Antibody variants against a plasmid stabilization system protein

The target is a plasmid stabilization system protein from Verrucomicrobiota.

Target sequence: MIRELLRSDYFAADFEIAYAWYWRTAGESIARRYLEAVIRSVESLQRIPGQGRPRYFSHPELADIRSWRVAPPFDAHLVFYRCSENAVLLFRLLHGRRNLPSRLLEPPSAD

Starting antibody Fv, with heavy (HC) and light (LC) chains each numbered sequentially: VH: QVQLVQSGAEVKKPGASVKVSCKAFGYTFTDSDIHWVRQAPGQGLEWVGWIDNDSGETNYAQKFQGRVTMTRDTSISTAYMELSRLRSDDTAVYYCARRRHYSPRLPIWGQGTMVTVSS VL: DIQMTQSPSSVSASVGDRVTIACRASESVGYFLNWYQQRPGKAPQLLIYATLVLGSGVPSRFSGSGSGTDFTLTINSLQPEDFATYYCQQIYTDSLTFGGGTKLEIK

In silico complex, binder last:
């Protein structure tokens, strides 16, 4: 049936930080489009959770993670998530850069 | 930790004014707006307006223009809503709620202040 | 101002039921739509924001969907604590508006 959509507290914080960053640096219009792109990307994962790229990090806490790019033009941002039997768990929302394994484990940062 | 604490219940006569306070704890007061929302007995939620705690800018619902004044005192992290020329249909619980600047949500609400207007 | 219309205004349901509540905006609000739960005598509590993101501590039996003008709150497998009033609220404009509420009663 329809999978449950869950999210970590870290995902919610990542989302809010990125949204506020776009508002401050690029203005309200762009920030609103970012929010809409994230929500559309999440809706897509709820329907087709297998479409994201499997990630193979060595750290045990990062087992079974997939990534999915936010819709263009915000495709530098990645949704990291897991699929369980009847749910999609949104884990993090991060800008794609070096040192992903450590950043995935660190608390969200407004800097 | 993050919370909003409102002043106590008020009983007023028609034509009077009331001033409700909303004191913020556990966050930087000036990073947010305070929204005021009222609810008459047995009725739904009605937005009254907001104040930007940093700039002091306000935005009032048209229904309350000319009767409501929202202020804040940043030195004590407190927002105020004053409603004048009270009528019996202003009887309601008045809530304050925090919206962090740029946020798409209002997650933190005060406990509510009952204002009763009767002769 | 953007008018928010909820339906139904009340619904009776049993523990374990699935309930759907609708909210319609008079003009597009994109995904800027929140849901609140209010128990009698209590302040409203944020349930869902940005159409579908659960608020802190909100159980996964709650879900939201929609965009633009038409939105739905769904409660799967009702629990005794879910009998309350539910409000939608747009946050697209600077002048917020709430729906009229939907009272969910135990039956």
């Amino acid at each position: 049936m329809i999978r449950e959509l869950l999210r970590s507290d870290y995902f919610a914080a990542d989302f809010e930080i990125a949204y506020a960053w776009y508002w401050r640096t690029a203005g309200e219009s762009i920030a609103r489009r970012y929010l809409e792109a994230v929500i559309r990307s999440v809706e897509s994962l709820q329907r087709i959770p297998g479409q994201g790229r499997p990630r193979y990090f060595s750290h045990p806490e990062l087992a079974d993670i997939r990534s999915w790019r936010v819709a263009p033009p915000f495709d530098a941002h990645l949704v990291f998530y897991r699929c369980s039997e009847n749910a999609v768990l949104l884990f993090r929302l991060l800008h794609g850069r070096r040192n992903l394994p450590s950043r995935l484990l660190e608390p969200p940062s407004a800097d | 930790q993050v919370q909003l604490v409102q002043s106590g219940a008020e009983v007023k006569k028609p034509g009077a004014s009331v001033k409700v306070s909303c004191k913020a704890f556990g966050y930087t007061f000036t990073d947010s707006d305070i929204h005021w929302v009222r609810q008459a007995p047995g009725q739904g939620l009605e937005w009254v307006g907001w104040i930007d705690n940093d700039s002091g800018e306000t935005n009032y619902a048209q229904k309350f223009q000319g009767r409501v004044t929202m202020t804040r005192d940043t030195s004590i992290s407190t927002a105020y809503m004053e409603l004048s020329r009270l009528r019996s249909d202003d009887t309601a619980v008045y809530y304050c709620a925090r919206r962090r600047h740029y946020s798409p949500r209002l997650p933190i609400w005060g406990q509510g202040t009952m204002v009763t207007v009767s002769s | 101002d953007i008018q928010m219309t909820q339906s139904p205004s009340s619904v009776s349901a049993s523990v374990g039921d699935r309930v759907t509540i609708a909210c319609r905006a008079s003009e597009s609000v994109g995904y800027f739509l929140n849901w609140y739960q209010q128990r009698p005598g209590k302040a409203p509590q944020l349930l869902i924001y940005a159409t579908l993101v659960l608020g802190s501590g909100v159980p996964s039996r709650f879900s939201g969907s929609g965009s633009g003008t038409d939105f739905t709150l769904t409660i799967n497998s009702l629990q005794p604590e879910d009998f309350a009033t539910y409000y939608c609220q747009q946050i697209y404009t600077d002048s917020l508006t709430f729906g009229g509420g939907t009272k969910l009663e135990i039956k």

All structures and binding changes here are computed predictions, untested by experiment.

1. Q: What does LC Tyr31 to Asn, in CDR-L1, do?

A: The candidate is predicted to bind far worse. The parent's tyrosine lies against target Glu36, Ile39 and Arg40 and hydrogen-bonds to Glu43. No reliable pose emerges with asparagine, which is probably too short to cover this stretch of helix.

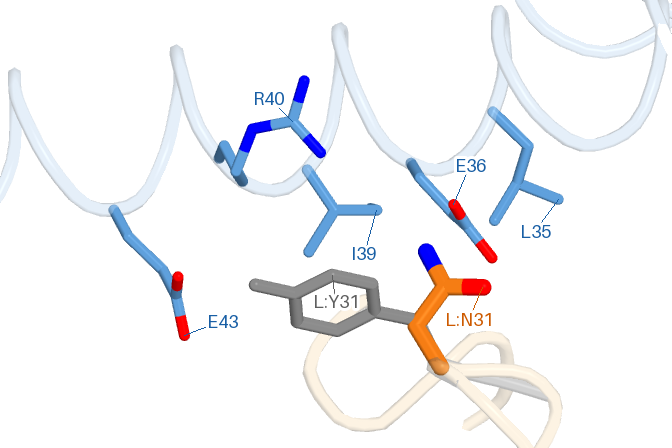
LC Tyr31 (gray) to Asn (orange), overlaid on the parent's pose, with target Glu36, Ile39, Arg40 and Glu43 (blue). Dashes in these pictures mark polar contacts in a single prediction; the text follows the consensus of the predictions, so the two can differ.

2. Q: How about LC Tyr31 to Lys?

A: Computed binding goes down sharply, and the pose is uncertain. Lysine could pair with the target's glutamates, but charge seems a poor replacement for a broad ring.

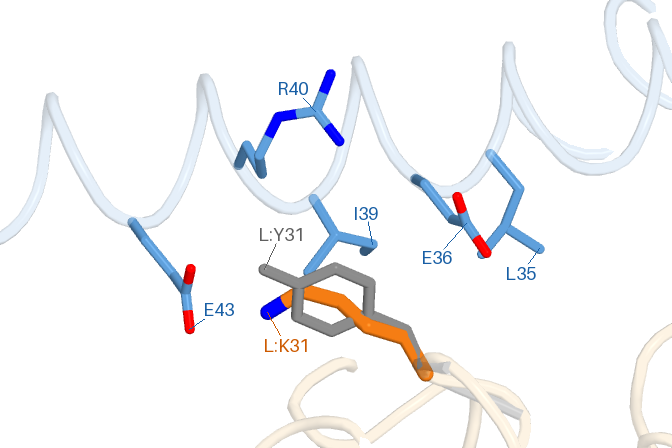
LC Tyr31 to Lys, overlaid on the parent's pose, near target Glu36, Arg40 and Glu43.

3. Q: What follows from LC Phe32 to Leu, next door?

A: This candidate is predicted to bind better and becomes the parent. Leucine keeps phenylalanine's contacts with target Arg32 and Leu35 but loses Tyr19, while LC Ala50 gains target Phe15. The smaller side chain may let nearby residues settle differently.

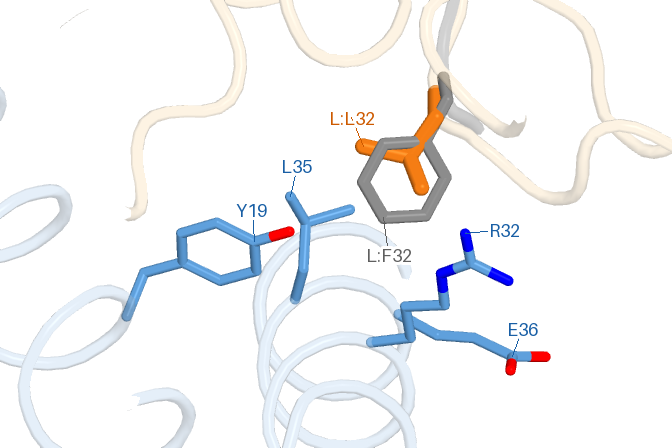
LC Phe32 to Leu beside target Tyr19, Arg32 and Leu35.

4. Q: How do HC Arg99 to Gln and Arg105 to Tyr, in CDR-H3, fare with LC Gly55 to Gln, in CDR-L2?

A: Computed binding goes down steeply. In the parent, HC Arg105 forms a salt bridge with target Glu16, HC Arg99 grazes target Trp23, and the LC Gly55 backbone hydrogen-bonds to target Arg7. Losing the charge pair may matter, but the candidate cannot be placed reliably and no substitution is isolated.

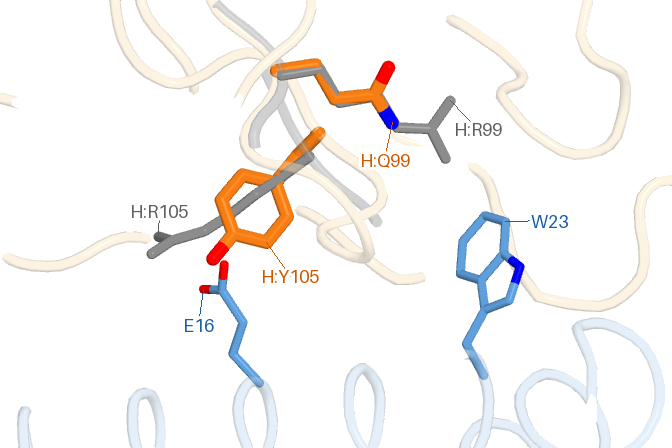
HC Arg105 to Tyr and Arg99 to Gln, overlaid on the parent's pose, with target Glu16 and Trp23.

5. Q: And HC Arg99 to Phe alone?

A: It is predicted to bind far worse, with no dependable pose. The arginine's faint contact with target Trp23 does not explain so large an effect.

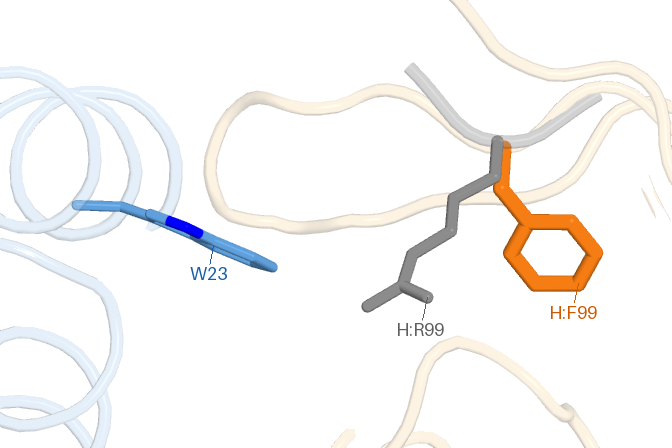
HC Arg99 to Phe, overlaid on the parent's pose, near target Trp23.

6. Q: What happens with HC Asp33 to Tyr, in CDR-H1, and LC Gly30 to Ser, in CDR-L1?

A: Computed binding goes up, and both carry forward. Where glycine has no stable contact, serine's hydroxyl offers a hydrogen bond to target Glu36. Neither residue at HC position 33 steadily touches the target, though an indirect contribution remains possible.

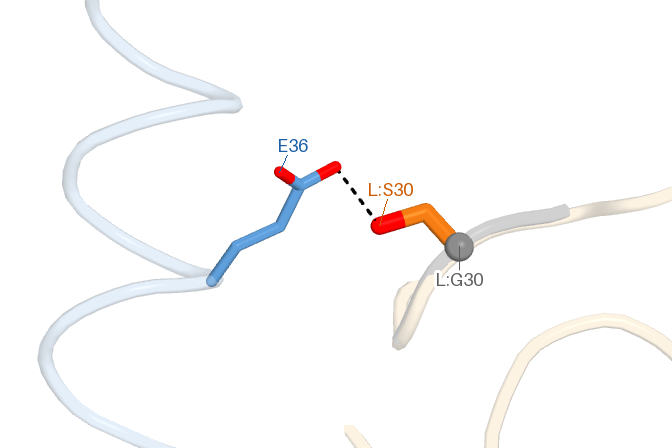
LC Gly30 to Ser beside target Glu36.

7. Q: What of HC Tyr102 to Arg, in CDR-H3, with LC Tyr31 to Asn and Leu54 to Tyr?

A: The candidate is predicted to bind worse. HC Arg102 keeps tyrosine's contacts with target Ala20, Trp23 and Arg24, but brings a like charge near that arginine. LC Asn31 retains only target Ile39, and LC Tyr54 rests against target Arg7 without leucine's backbone hydrogen bond. Any of these may contribute.

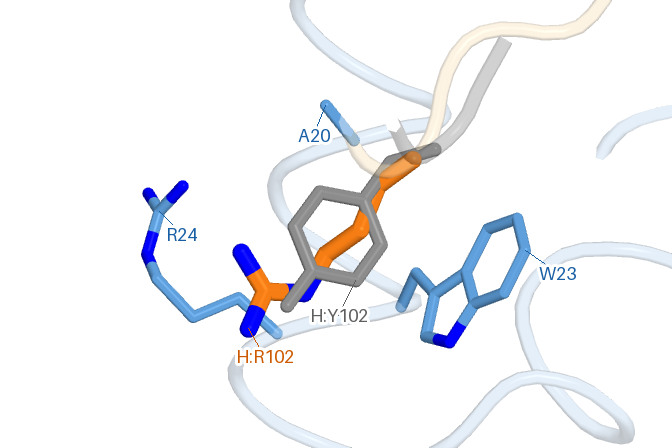
HC Tyr102 to Arg with target Ala20, Trp23 and Arg24.

8. Q: Where do HC Arg105 to Pro and LC Ser56 to Ala lead?

A: Computed binding goes down a long way. Proline cannot keep the salt bridge to target Glu16, and alanine loses serine's light touch on target Arg7. The pose shifts, pairing HC Arg99 with target Glu28 but also bringing it near the positive target Arg32, apparently a poor exchange.

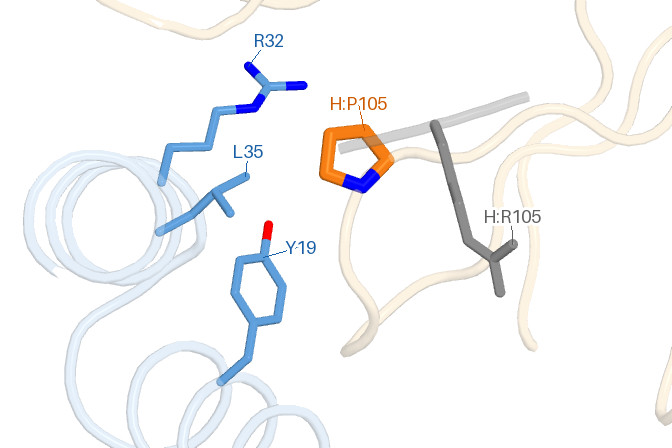
HC Arg105 to Pro, with the parent overlaid on the new pose, near target Tyr19, Arg32 and Leu35.

9. Q: How do LC Leu32 to Phe, Leu54 to Gln and, in CDR-L3, Tyr92 to Trp combine?

A: The result is predicted to bind better and becomes the parent. LC Phe32 reaches target Tyr19, Arg32 and Leu35, whereas leucine by now touches only Arg32. LC Gln54 keeps the backbone bond to target Arg7 and adds a hydrogen bond to the target Leu5 backbone. LC Trp92 holds target Arg32 much as tyrosine does. Since leucine ranks higher in candidate 3, phenylalanine's value may depend on its surroundings, or the other substitutions may supply the gain.

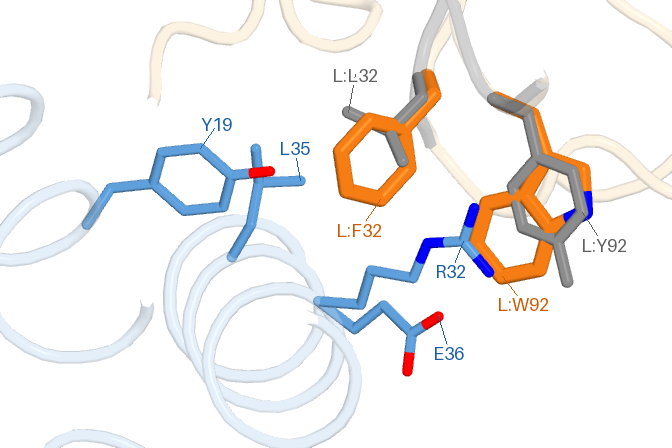
LC Leu32 to Phe and Tyr92 to Trp with target Tyr19, Arg32 and Leu35.

10. Q: What does LC Ser30 to Tyr bring?

A: Computed binding goes down sharply. Tyrosine still touches target Glu36 but loses serine's hydrogen bond, suggesting that the hydroxyl needs to sit close to the backbone.

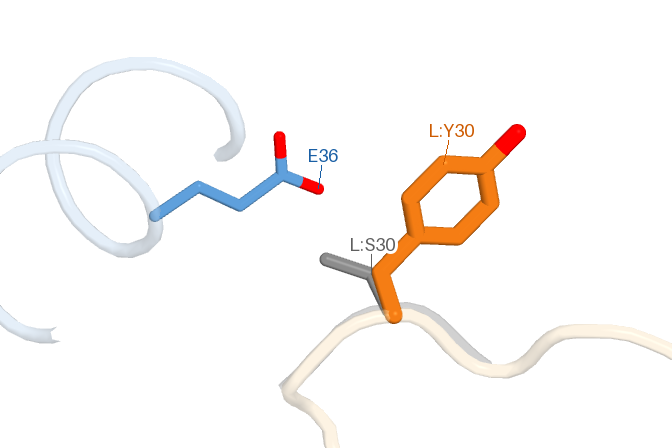
LC Ser30 to Tyr beside target Glu36.

11. Q: And LC Ser30 to Arg with Leu52 to His, in CDR-L2?

A: This pair is predicted to bind far worse, and its pose is unresolved. Besides removing the serine that bonds to target Glu36, it replaces a leucine nestled among target Leu5, Ile39, Val42 and Glu43. Polar histidine may suit that largely hydrophobic patch poorly.

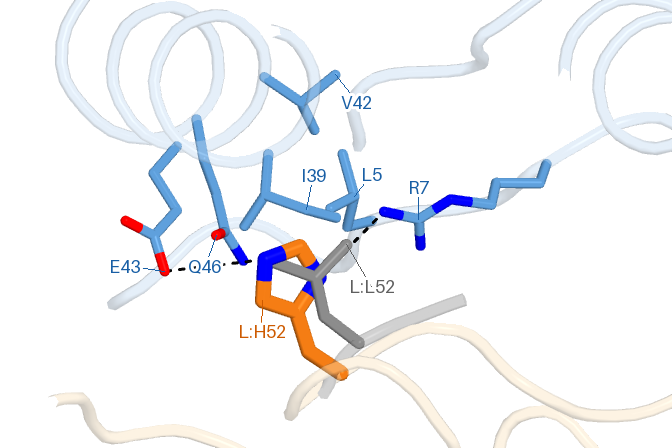
LC Leu52 to His among target Leu5, Ile39, Val42 and Glu43.

12. Q: What comes of HC Tyr102 to Asp and Arg105 to Leu, plus LC Leu52 to Met?

A: Computed binding goes down greatly, with no trustworthy pose. The HC gives up both the ring against target Trp23 and the charge paired with target Glu16. Methionine stays hydrophobic, but its own effect cannot be separated.

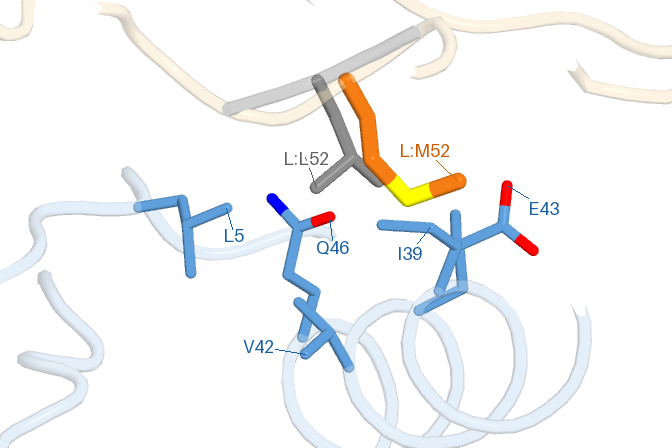
LC Leu52 to Met, overlaid on the parent's pose, among target Leu5, Ile39 and Val42.

13. Q: How does CDR-L2 respond to LC Leu52 to Tyr, Gly55 to Tyr and Ser56 to Asp?

A: The candidate is predicted to bind far worse. Its contacts are uncertain, but two added rings may crowd a loop that lies close to target Ile39 and Arg7 in the parent.

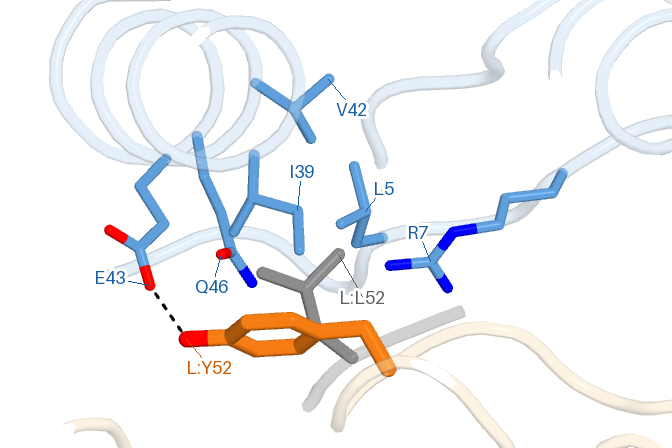
LC Leu52 to Tyr near target Leu5, Arg7, Ile39 and Val42.

14. Q: What about LC Tyr49 to Val, in the framework, with LC Val53 to Phe and Trp92 to Tyr?

A: Computed binding goes down steeply. LC Val49 loses tyrosine's contact with target Phe15, and LC Tyr92 keeps only the backbone bond to target Arg32. LC Phe53 presses against target Phe11 and Ile39, where valine only skims the surface, but that apparently fails to compensate.

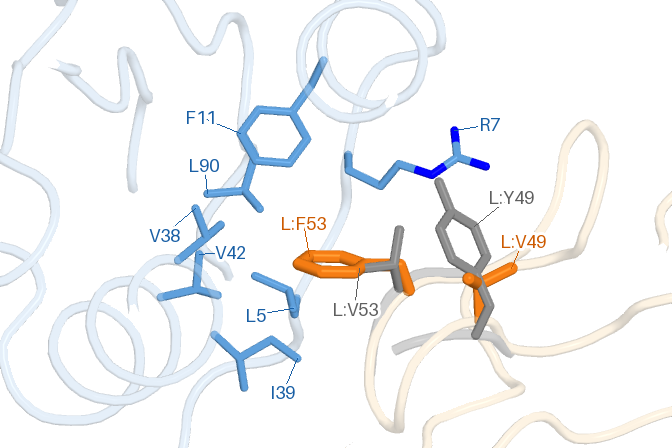
LC Val53 to Phe and Tyr49 to Val near target Arg7, Phe11 and Ile39.

15. Q: What results from LC Phe32 to Arg, Leu52 to Tyr and Ser56 to Thr?

A: This set is predicted to bind far worse. In a shifted pose, LC Arg32 trades phenylalanine's contacts for target Trp23 and a salt bridge to target Glu28, while LC Thr56 meets target Asp9. LC Tyr52 retains only target Ile39, and LC Ser30 loses target Glu36. The new contacts seem not to repay those lost.

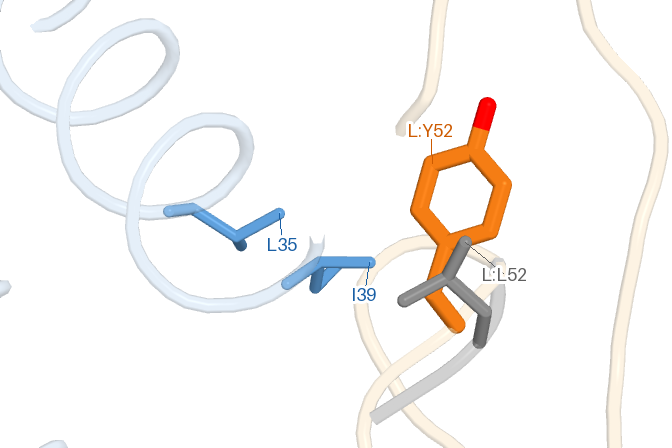
LC Leu52 to Tyr, with the parent overlaid on the new pose, near target Leu35 and Ile39.

16. Q: What does LC Phe32 to Tyr do?

A: Computed binding is about unchanged, so the parent stays. The ring keeps its contacts and adds a hydrogen bond to target Tyr19, which perhaps only offsets the cost of taking the hydroxyl out of water.

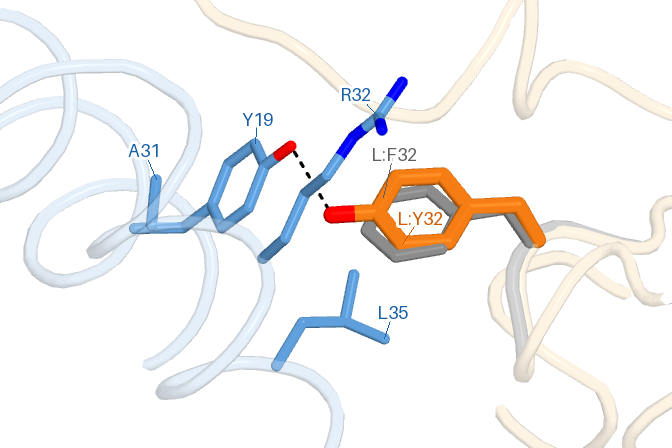
LC Phe32 to Tyr with target Tyr19, Arg32 and Leu35.

Candidate 9 ranks highest and is predicted to bind far better than the start. It carries HC Asp33 to Tyr and LC Gly30 to Ser, Leu54 to Gln and Tyr92 to Trp.

Its sequence: VH: QVQLVQSGAEVKKPGASVKVSCKAFGYTFTDSYIHWVRQAPGQGLEWVGWIDNDSGETNYAQKFQGRVTMTRDTSISTAYMELSRLRSDDTAVYYCARRRHYSPRLPIWGQGTMVTVSS VL: DIQMTQSPSSVSASVGDRVTIACRASESVSYFLNWYQQRPGKAPQLLIYATLVQGSGVPSRFSGSGSGTDFTLTINSLQPEDFATYYCQQIWTDSLTFGGGTKLEIK

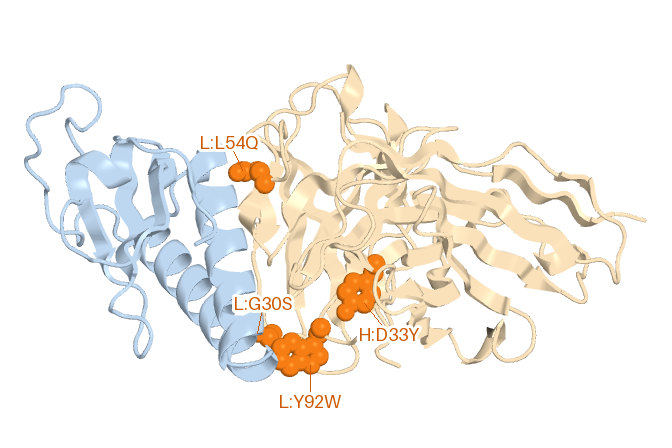
The final complex, with the target pale blue, the binder pale orange and side chains that differ from the start as orange spheres.

Along the target helix from Arg32 to Glu43, the predictions favor a small hydrogen-bond donor at LC position 30, tyrosine at 31, leucine or an aromatic ring at 32, and leucine at 52. Elsewhere they favor HC Arg105 opposite target Glu16 and keeping HC Arg99. HC Tyr102 and LC Tyr49, Gln54, Gly55 and Trp92 add ring packing and backbone hydrogen bonds, though their support comes only from combined substitutions. The predictions argue against bulky residues at LC position 30, rings at LC position 52, positive charge beside target Arg24, and giving up broad packing for a new charge pair.